# A nanobody against a bacterial lipoprotein, swap by swap

The target is a lipoprotein from Pseudomonadota. Its site combines helices, loops and part of a sheet, with both hydrophobic and polar side chains.

Target sequence: MRRMNPLVLVALLALFGCGQAAENLSIDGAEVAGFEKDEQQIFQMVGANDGWSGEWAGDRVELYEFSDHGSVNHEAFEASVQPNNISGWVEMCVVRNLLMLSKGDNACRELERLAE

Starting nanobody: QVQLQESGGGLVQAGGSLRLSCAASGRTFSTKTMGWFRQAPGKEREFVAAVSWETGKTYNADSVKGRFTISRDNAKNTVSLQMNSLKPEDTAVYYCAAIVVEYGTPEYALYWGQGTQVTVSS

Predicted complex (target, then binder):
Amino acid sequence: MRRMNPLVLVALLALFGCGQAAENLSIDGAEVAGFEKDEQQIFQMVGANDGWSGEWAGDRVELYEFSDHGSVNHEAFEASVQPNNISGWVEMCVVRNLLMLSKGDNACRELERLAE
Amino acid sequence: QVQLQESGGGLVQAGGSLRLSCAASGRTFSTKTMGWFRQAPGKEREFVAAVSWETGKTYNADSVKGRFTISRDNAKNTVSLQMNSLKPEDTAVYYCAAIVVEYGTPEYALYWGQGTQVTVSS
């Protein structure tokens, strides 16, 4: 649906503001969609508001919730998914204000579906 | 195999200042984040502040924003917490925490110090 009136589109963006265009997601919302919490992480050390290890779509994951997209701390996790890292994390994905590490290649697709 | 040594705690009057320091030592490791938590008697341990070792980005609990400043010295593997405008509510044992990667391990490890007492008198 890309043929909306430009004024309506501008009004929708104005309602959310420029720095708040994307709607925030939550770990609770991921849990409704199939994420199974295991242990709460020390999420404050990486600047998150919440963080849990768990299972999603058959993958072992860690999922972190930040205040907004701009607050997502990419740098804290980039080393975890380097090819020569033996931690077992194979994928890092960011969807809006959520960041996830996964030991498989299925869970990130599930996270992306939350934003659809 | 990583040890955290805190220093700088003590007794101070309300409105005063203290500077805490914490040094990480041990066999081969790489620091990723260091920070501070605190625990008052009868309360749960709460986050105070943290700093990313790689980027220097800082994170502060709302209760200490504008009063406490965390800083790092990468060469010494030392984190410091400058605590200004102290209030009686800041009285607690302050614990240093560090997330590191140790040589020969595939995962991050979390270490805690023994704690240092901060007492703020009215």
């Amino acid at each position: 649906m890309r043929r909306m009136n430009p004024l309506v589109l501008v009004a929708l963006l104005a309602l959310f503001g420029c720095g708040q265009a994307a709607e925030n997601l939550s770990i609770d919302g991921a849990e409704v969609a199939g994420f199974e919490k295991d242990e709460q992480q020390i999420f404050q050390m990486v600047g998150a508001n919440d963080g849990w290890s768990g299972e999603w779509a058959g993958d072992r994951v860690e999922l972190y919730e930040f205040s907004d997209h701009g607050s997502v701390n990419h740098e804290a996790f980039e080393a975890s998914v380097q090819p020569n890292n033996i931690s077992g994390w194979v994928e890092m994905c960011v969807v809006r204000n959520l960041l996830m590490l996964s030991k498989g290649d299925n869970a990130c697709r599930e996270l992306e579906r939350l934003a659809e | 195999q990583v040890q955290l040594q805190e220093s700088g705690g003590g007794l101070v009057q309300a409105g005063g200042s203290l500077r805490l320091s914490c040094a990480a030592s041990g066999r081969t490791f790489s620091t990723k984040t260091m920070g501070w938590f605190r625990q008052a008697p009868g309360k749960e341990r709460e986050f105070v502040a943290a700093v990313s070792w790689e980027t220097g980005k800082t994170y502060n609990a709302d209760s200490v924003k504008g009063r406490f400043t965390i800083s790092r010295d990468n060469a010494k593997n030392t984190v410091s917490l400058q605590m200004n405008s102290l209030k009686p509510e800041d009285t607690a044992v302050y614990y240093c925490a560090a997330i590191v990667v140790e040589y020969g391990t595939p995962e991050y490890a979390l270490y805690w110090g023994q704690g240092t007492q901060v007492t703020v008198s009215s």

At the start, binder residues Thr33, Phe37, Ala50, Ala97 and Ile99 surround the target's Met45, while binder Tyr59 lies against target Val46 and Gly47. Numbering is sequential along each chain and follows no antibody scheme.

Every structure and outcome here comes from a computer's prediction, and none from an experiment. Each variant makes swaps in the binder and is compared with the reference, the best design so far.

## The CDR loops around target Glu75 and Asn85

What happens with Lys57Gln in CDR2 and Pro106Ile in CDR3?

Result: The score is essentially level, and the reference stays. Position 57 gives up a faint contact with target Ser71. Ile106 meets target Asn84 and Asn85, with a backbone hydrogen bond to the latter, for no net benefit.

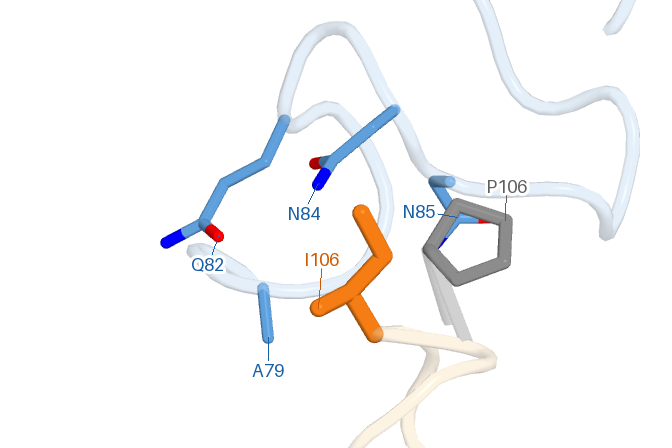
Pro106Ile beside target Asn84 and Asn85, with the old side chain overlaid in gray, the new one in orange and target residues in blue. Throughout, dashed lines are the polar contacts of just the one model drawn; some don't hold up in repeat predictions, and the text doesn't count them.

What about Glu54Arg in CDR2 with Pro106Gly?

Result: This is a predicted gain, and it becomes the reference. Arg54 forms a salt bridge with target Glu75, where glutamate offered a like charge. Gly106 makes a backbone hydrogen bond to target Asn85, and binder Thr105 and Tyr108 gain hydrogen bonds too. Charge pairing, a freer loop or both may be responsible.

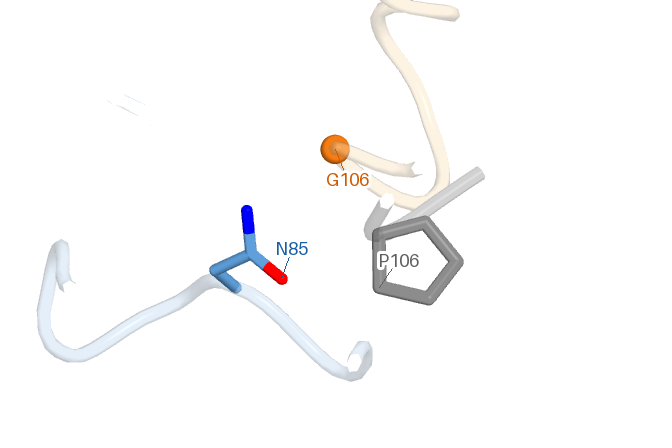
Pro106Gly near target Asn85, with the old binder overlaid on the new pose.

How does Gly35Ser in CDR1 fare alongside Arg54Gln?

Result: The variant is predicted to bind far worse and is dropped. It has no reliable placement on the target. Glutamine cannot keep the salt bridge to target Glu75, and serine may crowd target Met45, but this pair cannot separate those explanations.

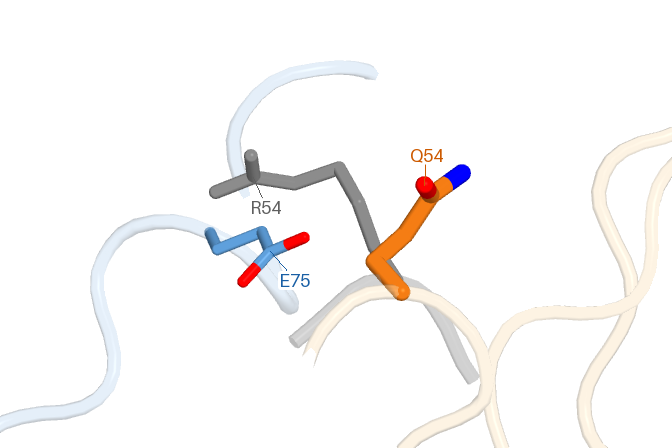
Arg54Gln with target Glu75.

Does Val101Phe in CDR3 make a difference?

Result: Hardly any by the score, so valine stays. Valine had no steady partner, and the ring only grazes target Asn85. Meanwhile, binder Thr105 and Gly106 lose their backbone hydrogen bonds to the target.

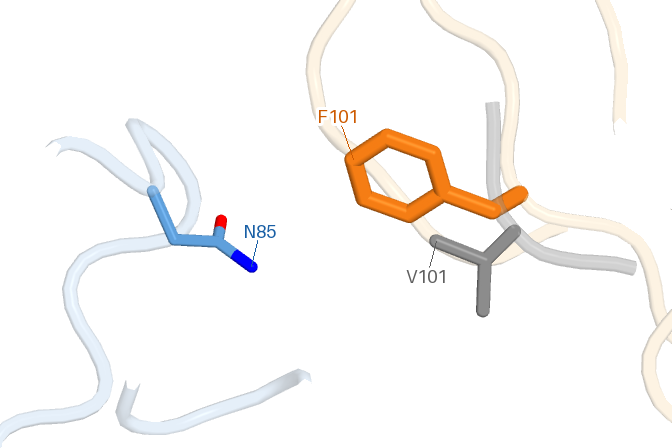
Val101Phe with target Asn85.

What follows from Tyr59Ser in CDR2 plus Thr105Phe in CDR3?

Result: A large predicted loss rules the pair out. Tyr59 had covered target Val46 and Gly47 and hydrogen-bonded to Asn73, while Thr105 paired backbones with target Ile86. Disturbing either could matter, but the new complex is too uncertain to tell.

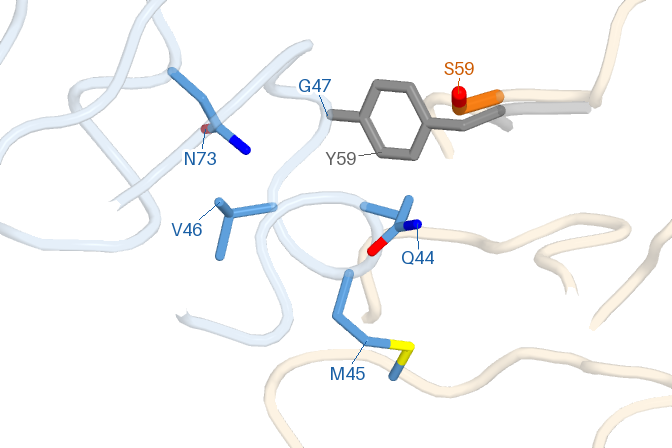
Tyr59Ser near target Val46, Gly47 and Asn73.

## Facing target Met45, Glu62 and Ser87

Where do Thr33Ser in CDR1 and Tyr108Arg in CDR3 take the design?

Result: The variant is superior by the score, and both swaps carry forward. Ser33 keeps the hydrogen bond to the backbone of target Met45. Position 108 trades hydrogen bonds to the backbone of target Ala76 and Phe77 for a salt bridge with Glu62 and packing against Phe77. That charge pair is a plausible cause, though it is not tested alone.

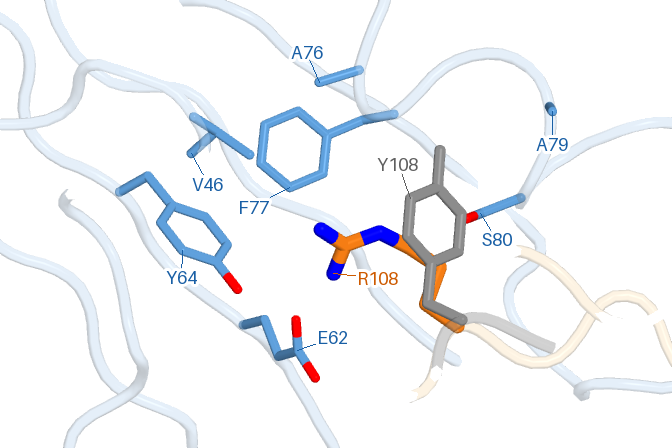
Tyr108Arg among target Glu62, Ala76, Phe77 and Ser80.

What does Ser33Arg do on its own?

Result: It is predicted to destabilize the complex severely, so serine remains. Serine bonded to the backbone of target Met45, whereas arginine yields no dependable binding geometry. A long, charged side chain probably cannot fit so close to the methionine.

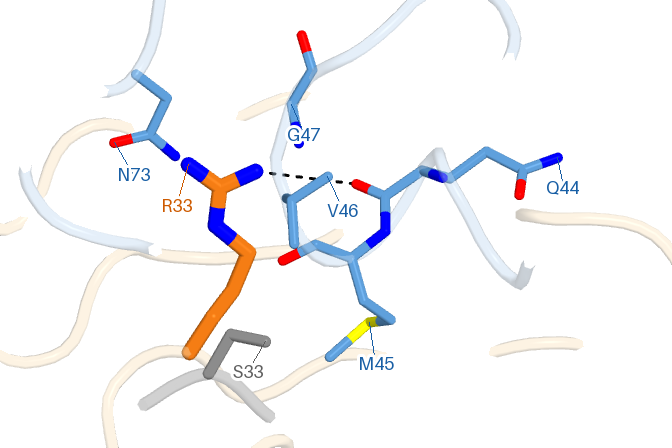
Ser33Arg near target Gln44, Met45 and Val46.

How about Tyr59Asp together with Arg108Lys?

Result: The pair is far inferior by the score and is discarded. The model cannot settle on a complex. Aspartate may be a poor neighbor for target Val46, and lysine, though still positive, may not reproduce arginine's contacts with target Glu62 and Phe77.

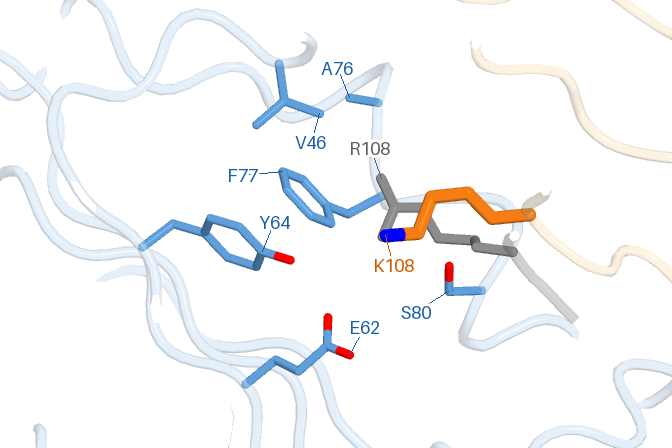
Arg108Lys near target Glu62 and Phe77.

Does shortening an acid in CDR3, Glu107Asp, matter?

Result: Predicted binding is about the same, and the reference stands. Aspartate keeps the charge but draws back from target Ser87, which suggests that this packing contributes little.

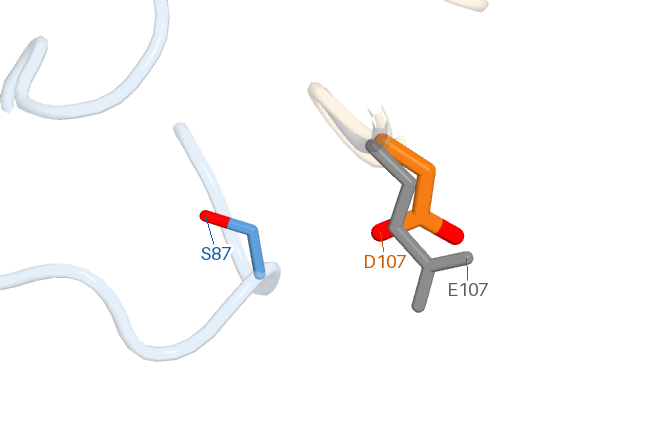
Glu107Asp with target Ser87.

What if two glycines take on charges, with Gly35Arg and, in CDR3, Gly104Asp?

Result: The predicted loss is large, and neither swap is kept. The glycines lightly touched target Met45 and Ile86, respectively, and the variant has no trustworthy pose. Arginine may lack room beside the methionine, although the aspartate could also contribute.

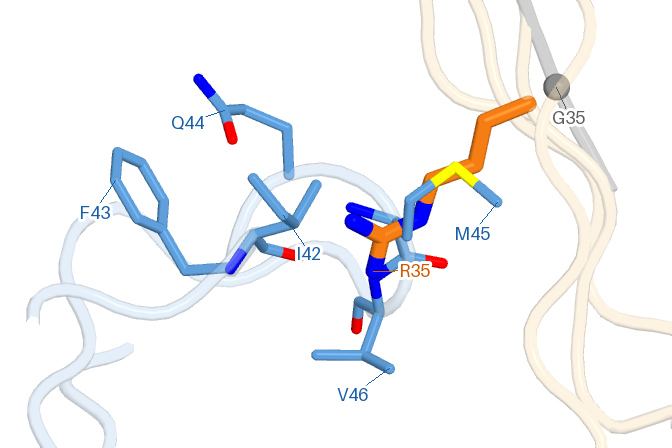
Gly35Arg overlaid on the earlier pose, near target Ile42 and Met45.

What comes of moving a branch point in CDR3, Ile99Leu?

Result: The variant is predicted to bind better and takes over as the reference. Both isomers rest against target Met45, but now binder Leu110 reaches it too, and binder Lys32 forms a salt bridge with target Glu75. The new shape may let its neighbors settle more closely.

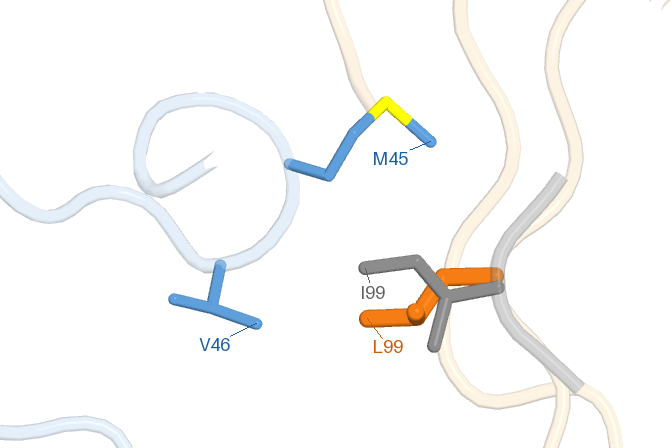
Ile99Leu beside target Met45 and Val46.

How does the interface respond to Ser33Val?

Result: It is much inferior by the score, and serine is retained. Valine still touches target Met45 but has no hydroxyl to bond with its backbone, a likely reason for the loss. Binder Lys32 also loses its salt bridge and Leu99 its packing, although binder Val101 now reaches target Ala79.

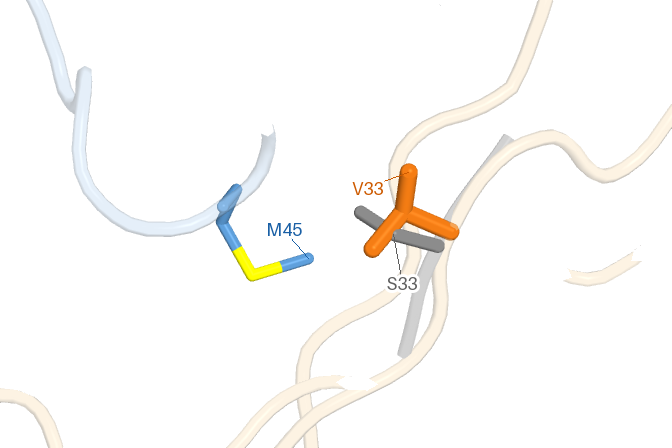
Ser33Val with target Met45.

## CDR1 and CDR2 along the target's helices

What is the effect of Lys32Asn in CDR1 with Tyr59Gly?

Result: The score scarcely moves, leaving the reference in place. Asn32 exchanges the salt bridge to target Glu75 for packing on Ala76 and a hydrogen bond to its backbone. Gly59 loses the ring's contacts. Gains elsewhere, including a salt bridge from binder Glu107 to target Lys103, may offset the losses.

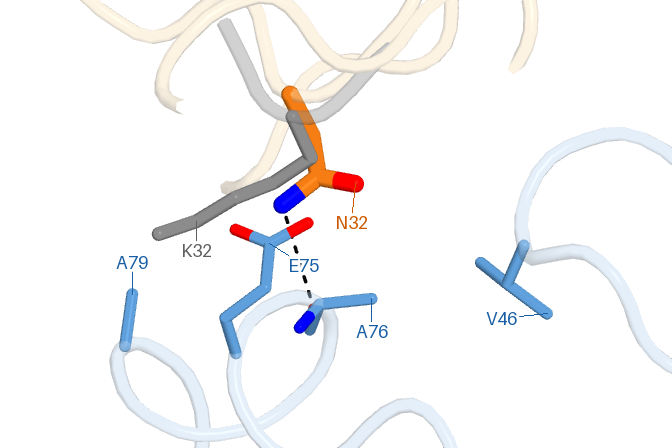
Lys32Asn near target Glu75 and Ala76.

And Arg54Gln, this time with Tyr59Leu?

Result: It is a draw by the score, and the reference holds. Gln54 lies against target Glu75 much as arginine does in this reference, while Leu59 leaves target Val46 and Gly47 and only brushes Gln44. This tolerance casts suspicion on Gly35Ser in the earlier pairing, though the background has changed.

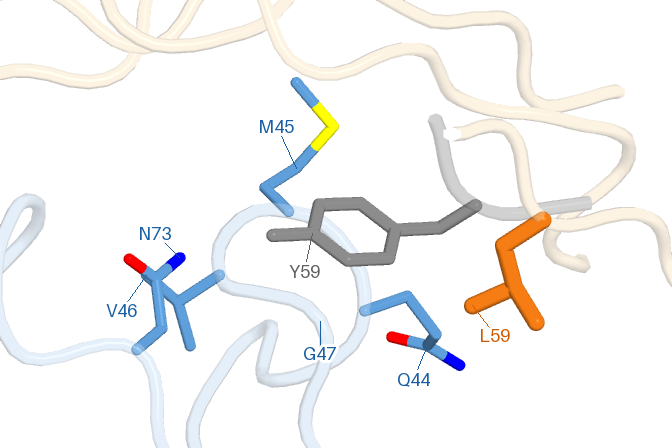
Tyr59Leu near target Gln44, Val46 and Gly47.

## CDR3 and CDR1, from target Ile42 to Ser87

What do Gly104Asp and Leu110Tyr do together in CDR3?

Result: They are predicted to stabilize the complex, and both enter the reference. Tyr110 keeps leucine's contacts with target Ile42 and Met45 and adds a hydrogen bond to the Ile42 backbone, although binder Leu99 loses its packing. Asp104, like glycine, only skims target Asn84 and Ile86. Tyrosine looks the likelier contributor, but no variant isolates it.

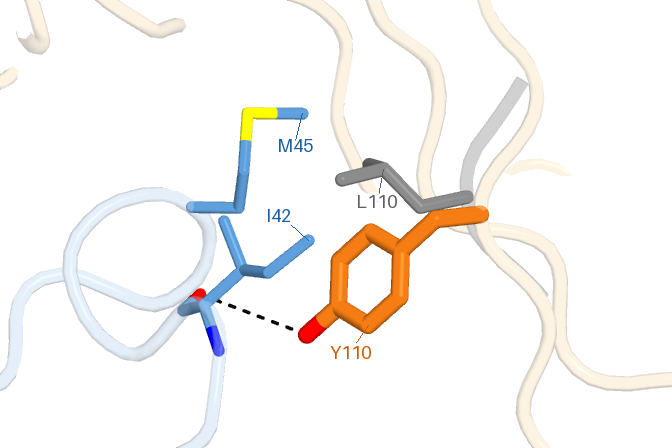
Leu110Tyr beside target Ile42 and Met45.

How do Gly35Leu and Val101Ile compare with that reference?

Result: Predicted binding is far worse, and the pair is set aside. No credible pose emerges. Isoleucine could disturb valine's contact with target Ala79, but a side chain at binder position 35 again accompanies a collapse, which suggests crowding at target Met45.

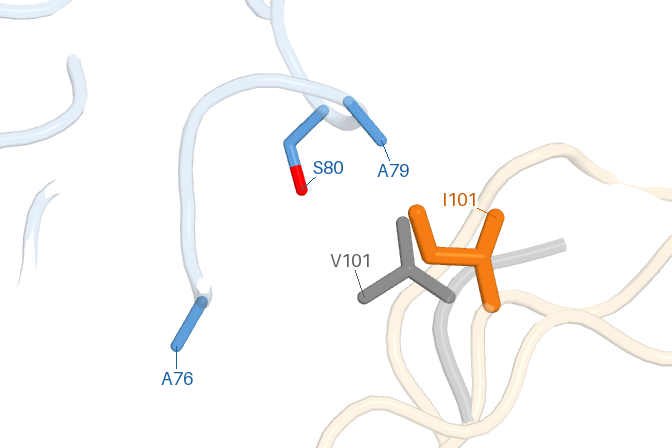
Val101Ile overlaid on the earlier pose, near target Ala76, Ala79 and Ser80.

What changes with Lys32Leu and Glu107Asp?

Result: Little changes by the score, so neither is adopted. Both positions have only glancing contacts before and after, with Leu32 ending near target Ala76 and Asp107 near target Ser87. Binder Gly106 shifts its backbone hydrogen bond from target Ser80 to Asn85.

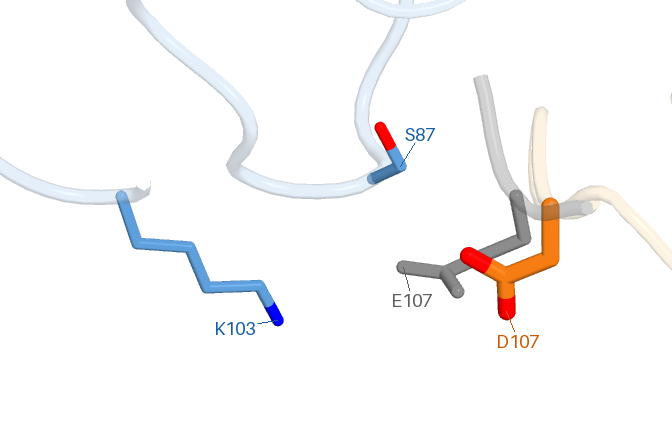
Glu107Asp near target Ser87 and Lys103.

What does Val101Phe do in the present reference?

Result: It brings a predicted gain and is kept. The ring takes over valine's contact with target Ala79. Binder Phe37 reaches target Gln44, and binder Gly106 bonds to target Asn85 and Ser87 instead of Ser80, though binder Tyr110 loses its hydrogen bond. The same swap was neutral earlier, so the intervening swaps may have positioned the loop to use a larger side chain.

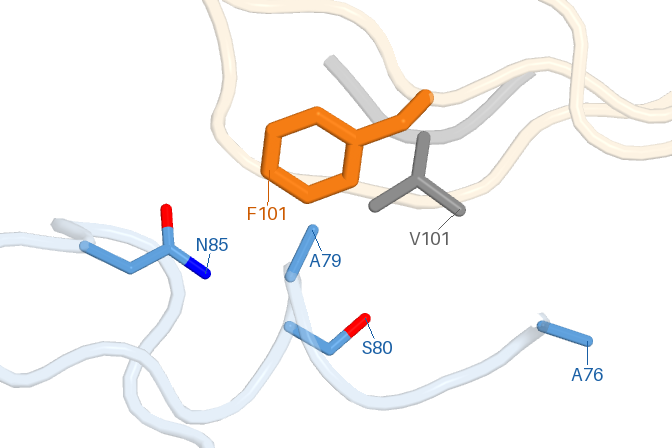
Val101Phe among target Ala76, Ala79, Ser80 and Asn85.

## The whole interface

This last variant is the best overall and is predicted to bind far better than the start. It carries Thr33Ser, Glu54Arg, Ile99Leu, Val101Phe, Gly104Asp, Pro106Gly, Tyr108Arg and Leu110Tyr.

Final sequence: QVQLQESGGGLVQAGGSLRLSCAASGRTFSTKSMGWFRQAPGKEREFVAAVSWRTGKTYNADSVKGRFTISRDNAKNTVSLQMNSLKPEDTAVYYCAALVFEYDTGERAYYWGQGTQVTVSS

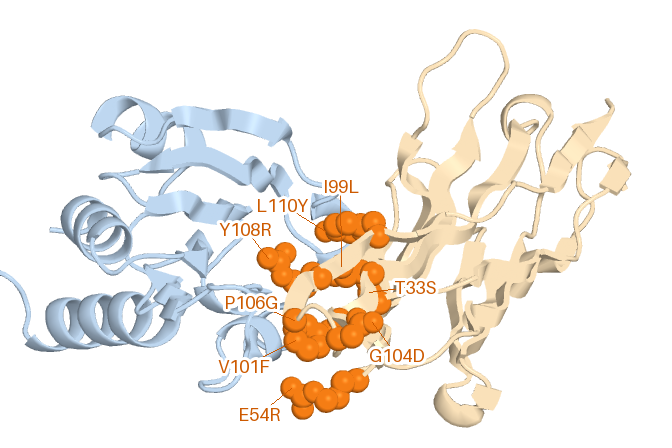
The final complex, with the target in pale blue, the binder in pale orange and side chains that differ from the start as orange spheres.

So what does this target want? The predictions favor a close, largely hydrophobic enclosure for its Met45 and Ile42, built from binder Phe37, Ala50, Ala97, Tyr110 and Trp112, with leucine preferred to isoleucine at nearby 99. Binder position 33 does best with a small hydroxyl side chain that can reach the target's backbone.

Around that core, they favor arginines at binder 54, facing target Glu75 and Glu78, and at 108, facing target Glu62. Glycine at binder 106 offers its backbone to target Asn85 and Ser87. Each of these arrived with another swap, so its own share is uncertain. Phenylalanine at binder 101 helps in the setting where it meets target Ala79.

The predictions argue against valine or arginine at binder 33 and, on the evidence of paired swaps, against replacing Gly35. Binder positions 32 and 107 tolerate the changes tried. Position 59 calls for caution, since glycine and leucine appear in neutral pairs, but serine and aspartate in pairs with large predicted losses.